A lysine in a loop just past the end of a helix is the most distinctive residue of this site, held by the binder through packing, hydrogen bonds and a salt bridge. It belongs to the target, a helix-turn-helix protein from Micrococcales, and the binder is a 122-residue nanobody. All structures and outcomes here come from comparing computed models, and none is measured.

Target sequence: MARSRVSDADREFGQHLGEYLRDVRTSAKLSAQQVAEASSLSIDTVRSIETGRIKAPSFFTVAHIASALGLGLDQIRDAIEVRQAGRRS

Starting nanobody: QVQLVESGGGLVQAGASLRLSCAASGSISSIGRLAMGWYRQAPGKQRELVAAINAVTGLINYADSVKGRFTISRDRAKNMVYLQMNSLKPEDTAVYYCNFSGVSPGRIYESWGQGTQVTVSS

Co-folded model of the target and the binder:
Amino acid sequence: MARSRVSDADREFGQHLGEYLRDVRTSAKLSAQQVAEASSLSIDTVRSIETGRIKAPSFFTVAHIASALGLGLDQIRDAIEVRQAGRRS
Amino acid sequence: QVQLVESGGGLVQAGASLRLSCAASGSISSIGRLAMGWYRQAPGKQRELVAAINAVTGLINYADSVKGRFTISRDRAKNMVYLQMNSLKPEDTAVYYCNFSGVSPGRIYESWGQGTQVTVSS
């Protein structure tokens, strides 16, 4: 019964995370391959996170991508919270 | 706010070289730097990426049309980016714009210079 609400929240979080990471990567003028190499991840993993296919990537996976992009984890959390709340900064 | 000032454009003959410079100033310390680079726009065409350098990794990307002829470089301490343009061709004629990308909480910023004209005659 409550599982579908948790699943919907996880799906929404994963989409916002992926969209933000892709936006930062493209603004940083990096290809998905370059981020994959810099974060020691497969290109398929990077792409799956960016599209939201991986709804809840591990902390270590997100931390590696964040490091490759020069992002603090607090910046990522803040960006996702803004996107989830519909707020404008 | 980040301000960008380009210099080094001009009129040259095909085969010649030019070096463009871009200085970034302003509120850079409050913005996480993502990339700096060069775009160009010829009359009637869309602005296109020429070369960019990532601020974190130092990785560089070039448009295929300029690979082997153009070299982007930077001076991180002075917030400068340069474009060395060798073996210039008439099709390189365009306004060249410096570009800066940065990030702050919740926002991605982009800044553009005023542009500098490069004209290559045959």
């Amino acid at each position: 019964m409550a599982r579908s609400r948790v699943s919907d929240a996880d799906r929404e979080f994963g989409q916002h995370l992926g969209e933000y990471l892709r936006d930062v990567r493209t603004s940083a003028k990096l290809s998905a391959q370059q981020v994959a190499e810099a974060s020691s991840l497969s290109i398929d993993t990077v792409r799956s996170i960016e599209t939201g296919r991986i709804k809840a990537p591990s902390f270590f996976t997100v931390a590696h991508i964040a490091s490759a992009l020069g992002l603090g984890l607090d910046q990522i959390r803040d960006a996702i919270e803004v996107r989830q709340a519909g707020r404008r900064s | 706010q980040v301000q960008l000032v380009e210099s080094g454009g001009g009129l040259v003959q095909a085969g010649a070289s030019l070096r463009l410079s871009c200085a970034a100033s302003g509120s850079i310390s409050s913005i996480g730097r993502l990339a700096m680079g060069w775009y160009r726009q010829a009359p009637g065409k869309q602005r296109e990426l020429v070369a960019a350098i990532n601020a974190v990794t130092g990785l560089i990307n070039y448009a295929d049309s300029v690979k082997g002829r153009f070299t982007i470089s930077r001076d991180r301490a002075k917030n400068m980016v340069y474009l060395q343009m060798n073996s210039l061709k008439p099709e390189d004629t365009a306004v060249y714009y410096c570009n800066f990308s940065g990030v702050s909480p919740g926002r991605i910023y982009e800044s553009w210079g005023q542009g500098t004209q490069v004209t290559v005659s045959s």

Numbering is sequential along each chain and follows no antibody scheme. The binder surrounds target Lys29 with Ala35, Tyr39, Ala52, Asn61 and Glu110. Of its three binding loops, CDR1 and CDR3 cover the target helix bearing Val24, Ser27 and Ala28, while CDR2 reaches target Leu30, Gln34, Leu69 and Gly70. Each mutant is made from the best binder so far, called the template, and compared with it.

Which binds the target more strongly, the Leu34Ile mutant or the template?

Prediction: The template, by a wide margin. Leu34 in CDR1 rests against target Val24, Ser27 and Ala28, and with isoleucine the model finds no reliable binding arrangement. The two side chains are equally large and similarly hydrophobic, so shape probably matters here: isoleucine branches closer to the backbone.

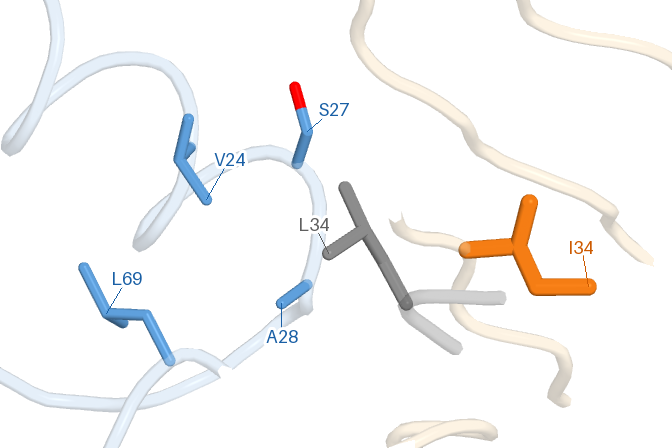
Leu34Ile, with the old side chain in gray, the new one in orange, and target Val24, Ser27, Ala28 and Leu69 in blue. Dashes in these pictures mark polar contacts in a single prediction; some don't hold up in repeat predictions, and the text doesn't count them.

Could you tell whether Ala35Leu with Asn54Gln improves affinity?

Prediction: No, affinity drops sharply. In the template, Ala35 of CDR1 touches target Ala28 and Lys29, while Asn54 of CDR2 hydrogen-bonds to the Ala28 backbone and lies against Leu30. The mutant cannot be placed with confidence. The longer side chains may crowd the end of the helix, but their effects cannot be separated.

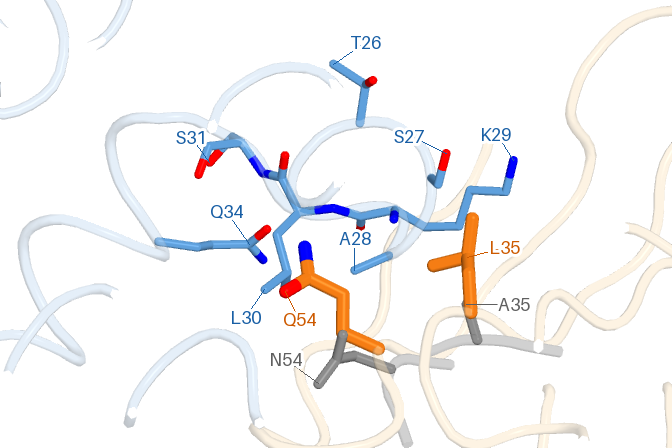
Ala35Leu and Asn54Gln, laid onto the template's pose near target Ala28, Lys29 and Leu30.

Does Leu59Ile favour binding or disfavour it?

Prediction: It strongly favours binding, and this mutant becomes the template. The CDR2 side chain meets target Leu30 and Gln34 both before and after, so the contacts do not explain the gain. Isoleucine may fit the same surface better or steady the local backbone.

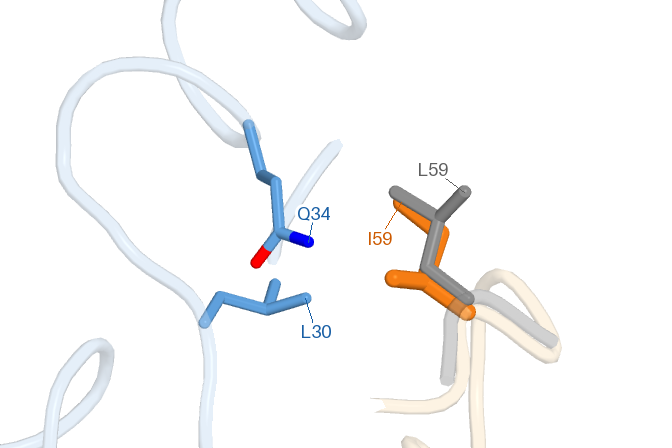
Leu59Ile beside target Leu30 and Gln34.

How do Gly32Tyr, Arg33Glu, Val56Tyr and Tyr109Ile together change affinity?

Prediction: They probably leave it unchanged, and the template stays. In CDR1, Tyr32 reaches target Gln75 where glycine had no lasting contact. In CDR2, Tyr56 covers target Ala68 and Leu69 as well as the Gly70 that valine touched. Binder positions 33 and 109 engage the target in neither version. A broader footprint need not mean tighter predicted binding.

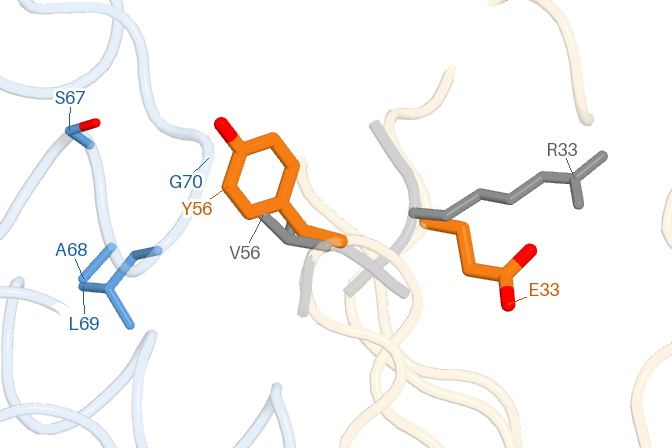
Val56Tyr and Arg33Glu, with target Ser67, Ala68, Leu69 and Gly70.

Do Leu34Glu, Thr57Tyr, Arg107Leu and Ile108Glu improve complementarity at the interface?

Prediction: No, binding worsens greatly, and no dependable complex emerges. In the template, Leu34 and the CDR3 residue Ile108 both lean on target Val24, and Ile108 also touches Asp23. Binder Thr57 only grazes target Leu30 and Ala68, and Arg107 has no steady partner. The glutamates plausibly bring charge onto a hydrophobic patch beside an acidic residue, though no single change can be blamed.

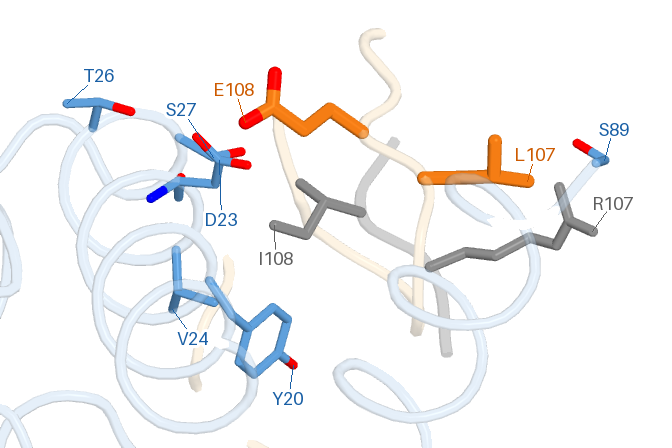
Ile108Glu and Arg107Leu, with target Tyr20, Asp23, Val24 and Ser27.

How does Val56Tyr alone alter the interaction with the target?

Prediction: The interaction is diminished. Valine touches target Gly70, and tyrosine adds Leu69, so the contacts offer no clear reason for the loss. Since the earlier mutant containing Tyr56 holds level, its other changes may offset a cost of this ring.

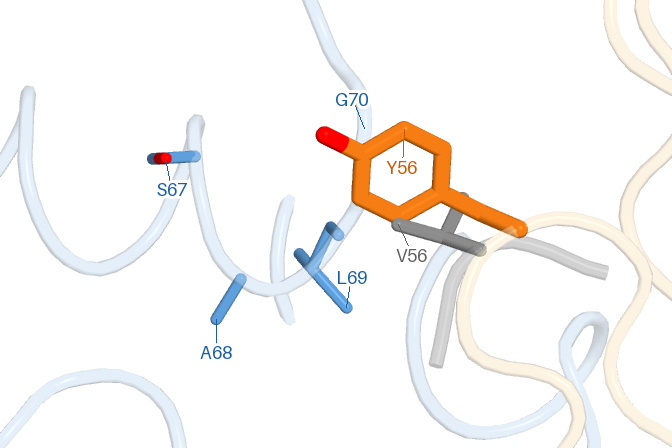
Val56Tyr near target Ala68, Leu69 and Gly70.

Which binds more strongly, the template or a mutant with Ala35Val, Thr57Phe, Ile59Pro and Arg107Val?

Prediction: The template appears far stronger, and the mutant's placement is uncertain. Binder Thr57 and Arg107 have little or no contact to lose, whereas Ala35 sits against target Ala28 and Lys29, and Ile59 against Leu30 and Gln34. Valine could crowd the first spot, and proline could distort the backbone at the second.

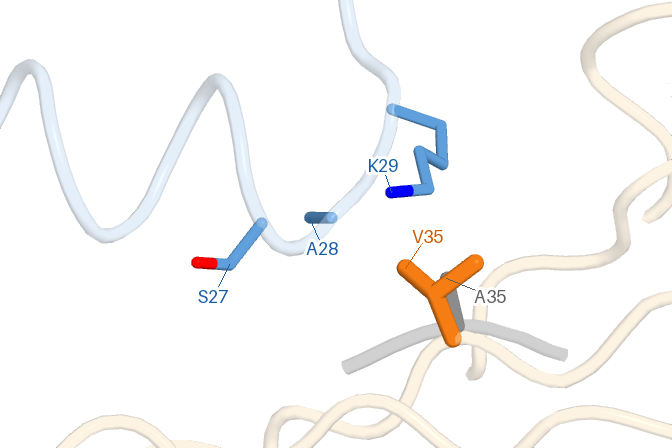
Ala35Val beside target Ser27, Ala28 and Lys29.

Would you say that Val103Ile improves affinity?

Prediction: No, affinity is steady, and the template is kept. Val103 in CDR3 rests on target Leu71, while isoleucine only brushes Tyr20, Val24, Leu71 and Gln75. Exchanging a firm contact for a spread of light ones seems an even trade.

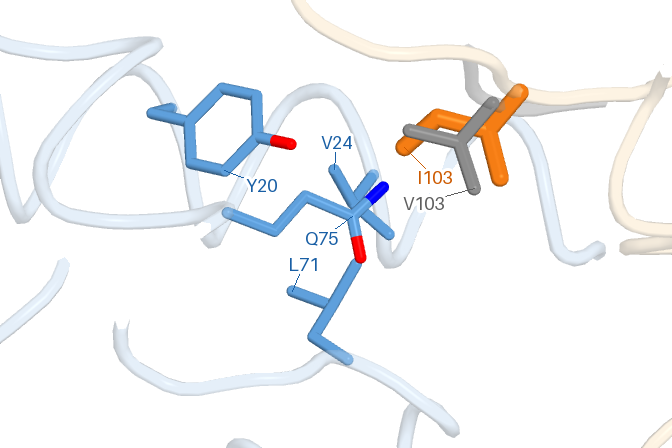
Val103Ile among target Tyr20, Val24, Leu71 and Gln75.

Does pairing Gly32His with Val103Ile favour binding or disfavour it?

Prediction: Neither, it seems, so the pair is not adopted. Unlike glycine, His32 touches target Gly70 and hydrogen-bonds to its backbone, while binder position 103 shifts from target Leu71 to Val24. A new hydrogen bond may do little more than replace one made to water.

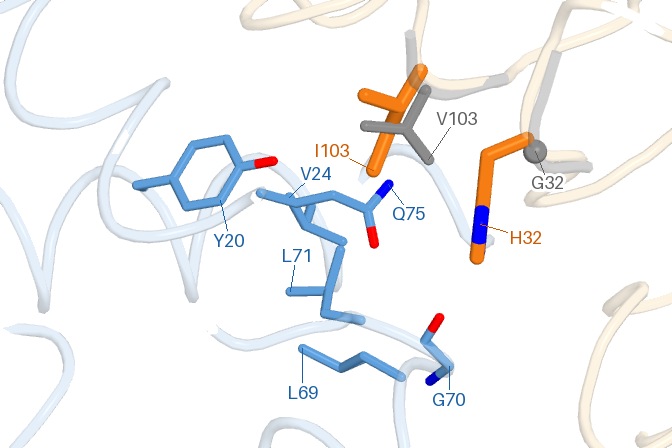
Gly32His and Val103Ile, with target Val24, Gly70, Leu71 and Gln75.

How does Asn54Thr change affinity for the target?

Prediction: It probably lowers it. Threonine still touches target Leu30 but loses the hydrogen bond to the Ala28 backbone. Nearby, binder Leu34 lets go of target Ser27 and Ala28, and Ala35 of Lys29. Binder Thr57 gains contact with target Ala68, and Ser101 bonds to Lys29, apparently too little to compensate. The likely trouble is a short side chain that gives up a bond and adds no packing of its own.

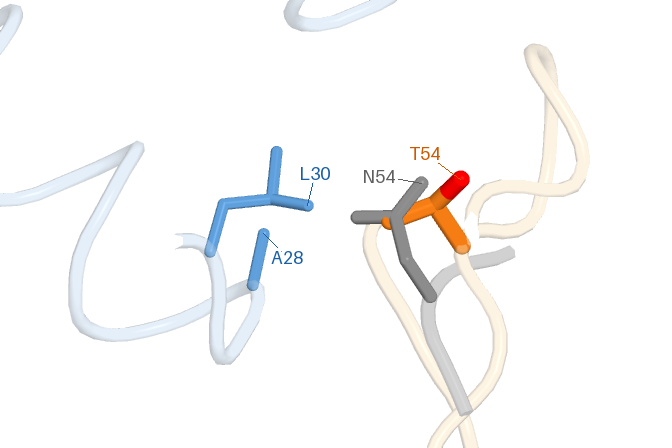
Asn54Thr beside target Ala28 and Leu30.

Does Ser101Asp improve complementarity with the target?

Prediction: No, binding becomes much worse. Ser101 in CDR3 hydrogen-bonds to the backbone of target Ser27. Aspartate stays against Ser27 but loses that bond, and it forms a salt bridge with target Lys29 while binder Glu110 loses its own. Binder Asn99 also gains a hydrogen bond to the lysine. The new acid seems merely to displace an existing partner, at the price of a useful hydroxyl.

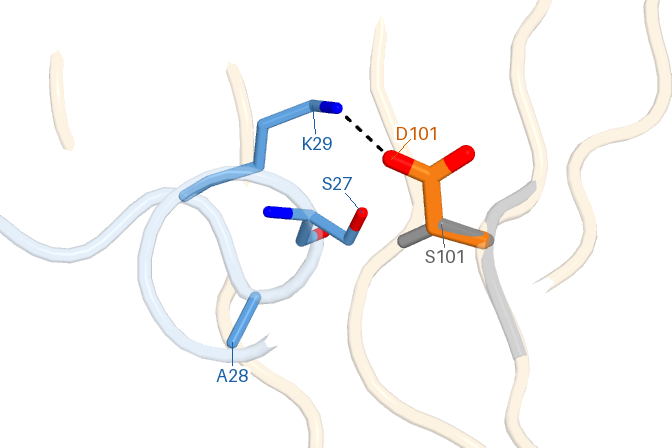
Ser101Asp near target Ser27, Ala28 and Lys29.

How do Leu34Phe, Val56Tyr, Ser101Ala and Ile108Asp alter the interaction?

Prediction: It is greatly diminished, with no trustworthy bound arrangement. Binder Leu34, Ser101 and Ile108 all line the target helix between Asp23 and Ala28, where these changes add bulk, remove a hydroxyl and introduce negative charge. Val56Tyr, beside target Gly70, is already unfavourable alone. Any of them could contribute.

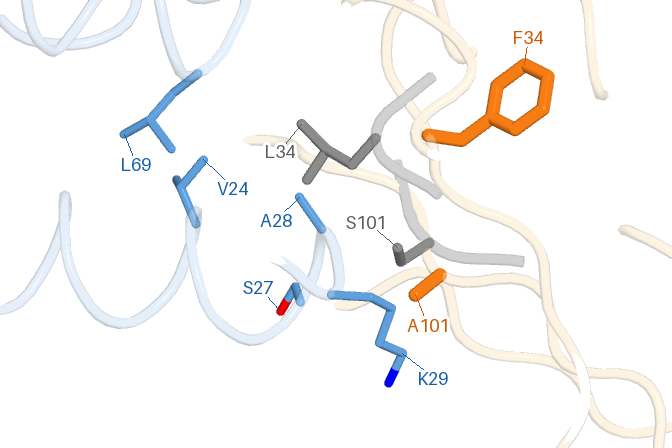
Ser101Ala and Leu34Phe, with target Val24, Ser27, Ala28 and Lys29.

How does Ile60Pro rank against the template?

Prediction: The template binds much more strongly. Neither residue at this CDR2 position makes steady contact with the target, yet binder Val56 loses target Gly70, and Ile59 loses Leu30 and Gln34. Proline restricts the backbone and lacks an amide hydrogen, so it probably pulls its neighbours out of position.

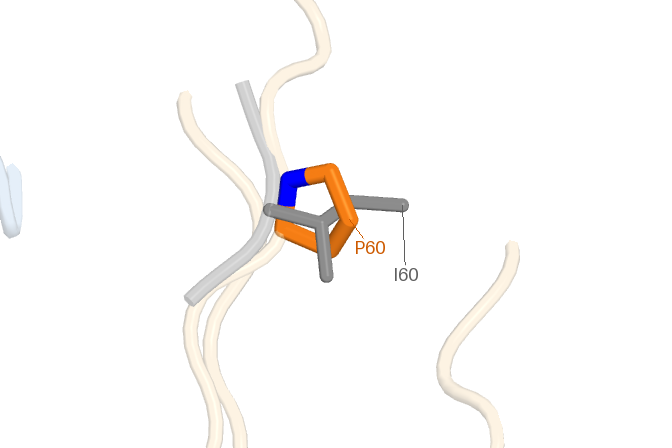
Ile60Pro, with no target residue close enough to be drawn.

Could you tell whether Val103Ile with Pro105Asp improves affinity?

Prediction: Yes, affinity improves, and both changes enter the template. Ile103 again trades packing against target Leu71 for light touches, and Asp105 skims target Gln75, where proline had no steady contact. The backbone of binder Gly106 now hydrogen-bonds to target Tyr20, and Ile108 takes over from Leu34 against target Ser27. Because Val103Ile alone is neutral, Pro105Asp appears to make the difference, alone or with Ile103, perhaps by letting CDR3 settle differently.

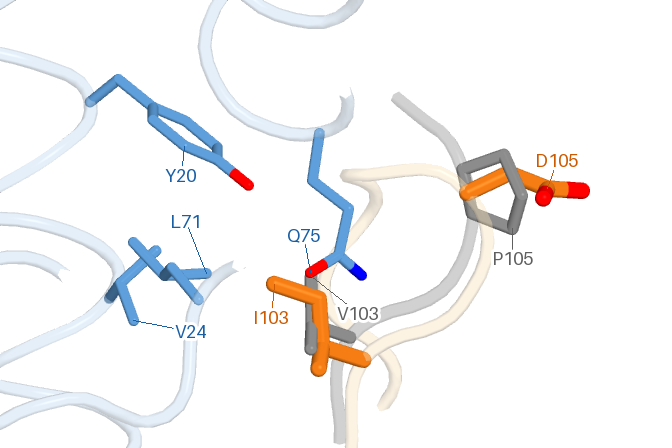
Val103Ile and Pro105Asp, with target Tyr20, Val24, Leu71 and Gln75.

Does Ile108Trp favour binding or disfavour it?

Prediction: It heavily disfavours binding. Ile108 lies across target Asp23, Val24 and Ser27, and the tryptophan mutant finds no convincing position on the target. Both residues are hydrophobic, which suggests that the broad ring is too large for this spot.

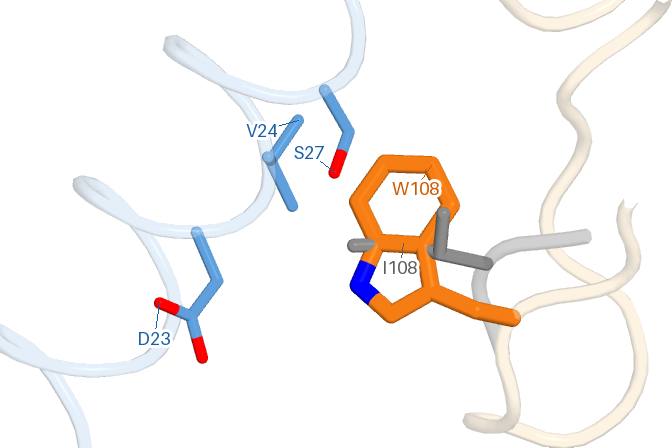
Ile108Trp beside target Asp23, Val24 and Ser27.

How do Leu34Val and Ala35Ser change affinity?

Prediction: They probably lower it a great deal. Leu34 reaches target Val24 and Ala28, but the shorter valine holds no steady contact. Ser35 keeps alanine's contact with target Ala28 and loses Lys29. Binder Asn99 and Ser101 gain hydrogen bonds to that lysine and Ile103 settles on target Val24, which seems not to replace the lost CDR1 packing.

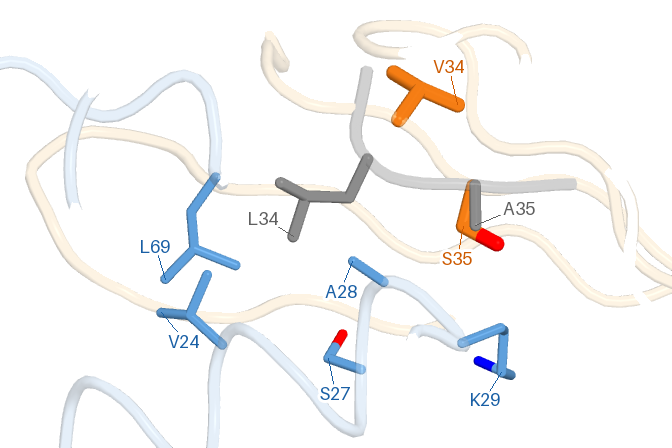
Leu34Val and Ala35Ser, with target Val24, Ser27, Ala28 and Lys29.

Do Gly32His, Asn54Phe, Val56Tyr and Gly106Ala improve complementarity at the interface?

Prediction: Yes, binding improves, and this mutant becomes the template. His32 adds hydrogen bonds to target Gln75 and the Gly70 backbone. Phe54 gives up asparagine's hydrogen bond but, unlike threonine, spreads over target Ala28, Leu30 and Leu69. Tyr56 keeps valine's contact with Gly70, and Ala106 trades the bond to target Tyr20 for packing against Asp78.

Elsewhere, binder Leu34 regains target Ser27, Asn99 bonds to Lys29 and Arg107 reaches Val82, while binder Ala35 and Ile59 lose target Lys29 and Gln34, respectively. An aromatic ring on a hydrophobic patch is a plausible source of the gain, but no mutant isolates it.

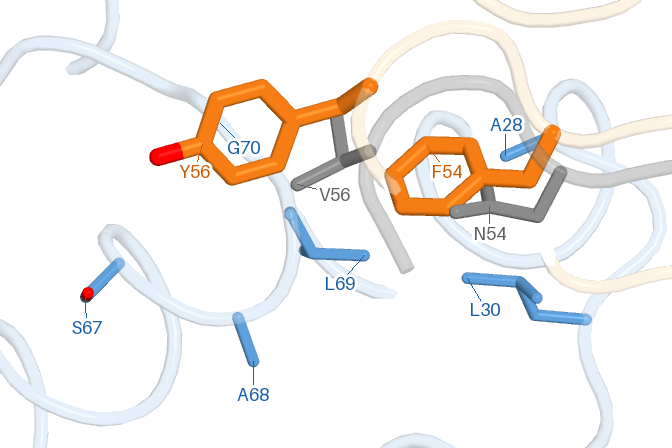
Asn54Phe and Val56Tyr, with target Ala28, Leu30, Leu69 and Gly70.

This last template is the best design overall, carrying Gly32His, Asn54Phe, Val56Tyr, Leu59Ile, Val103Ile, Pro105Asp and Gly106Ala. It is predicted to bind far better than the starting nanobody, with a confidently modelled interface.

Final sequence: QVQLVESGGGLVQAGASLRLSCAASGSISSIHRLAMGWYRQAPGKQRELVAAIFAYTGIINYADSVKGRFTISRDRAKNMVYLQMNSLKPEDTAVYYCNFSGISDARIYESWGQGTQVTVSS

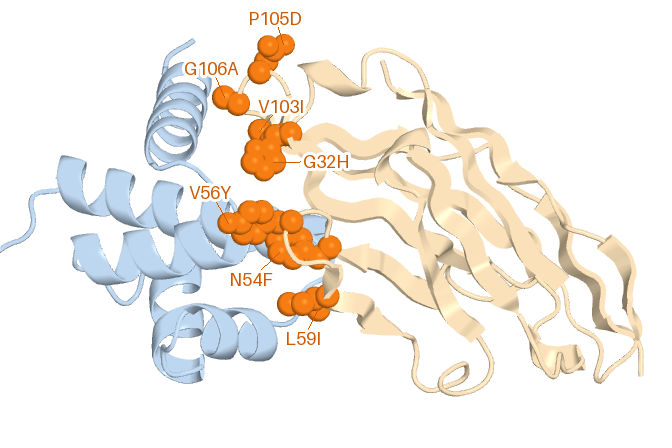
The whole final complex, with the target in pale blue, the binder in pale orange and the side chains that differ from the start as orange spheres.

The predictions favour a binder that surrounds target Lys29 with hydrogen bonds from Tyr39, Asn61 and Asn99 and a salt bridge from Glu110. Along the adjoining helix, they favour leucine at binder position 34, a small alanine at 35, a serine hydroxyl at 101 and isoleucine at 108, although position 35 is never changed alone. Against target Leu30, Ile59 gives the clearest single gain. Phe54, His32, Tyr56 and the altered CDR3 tip are supported only in combination.

The predictions argue against reshaping Leu34, placing bulk or negative charge at binder positions 34 and 108, shortening position 54 to threonine, adding a competing acid at 101, and putting proline into CDR2, even at a position that does not touch the target.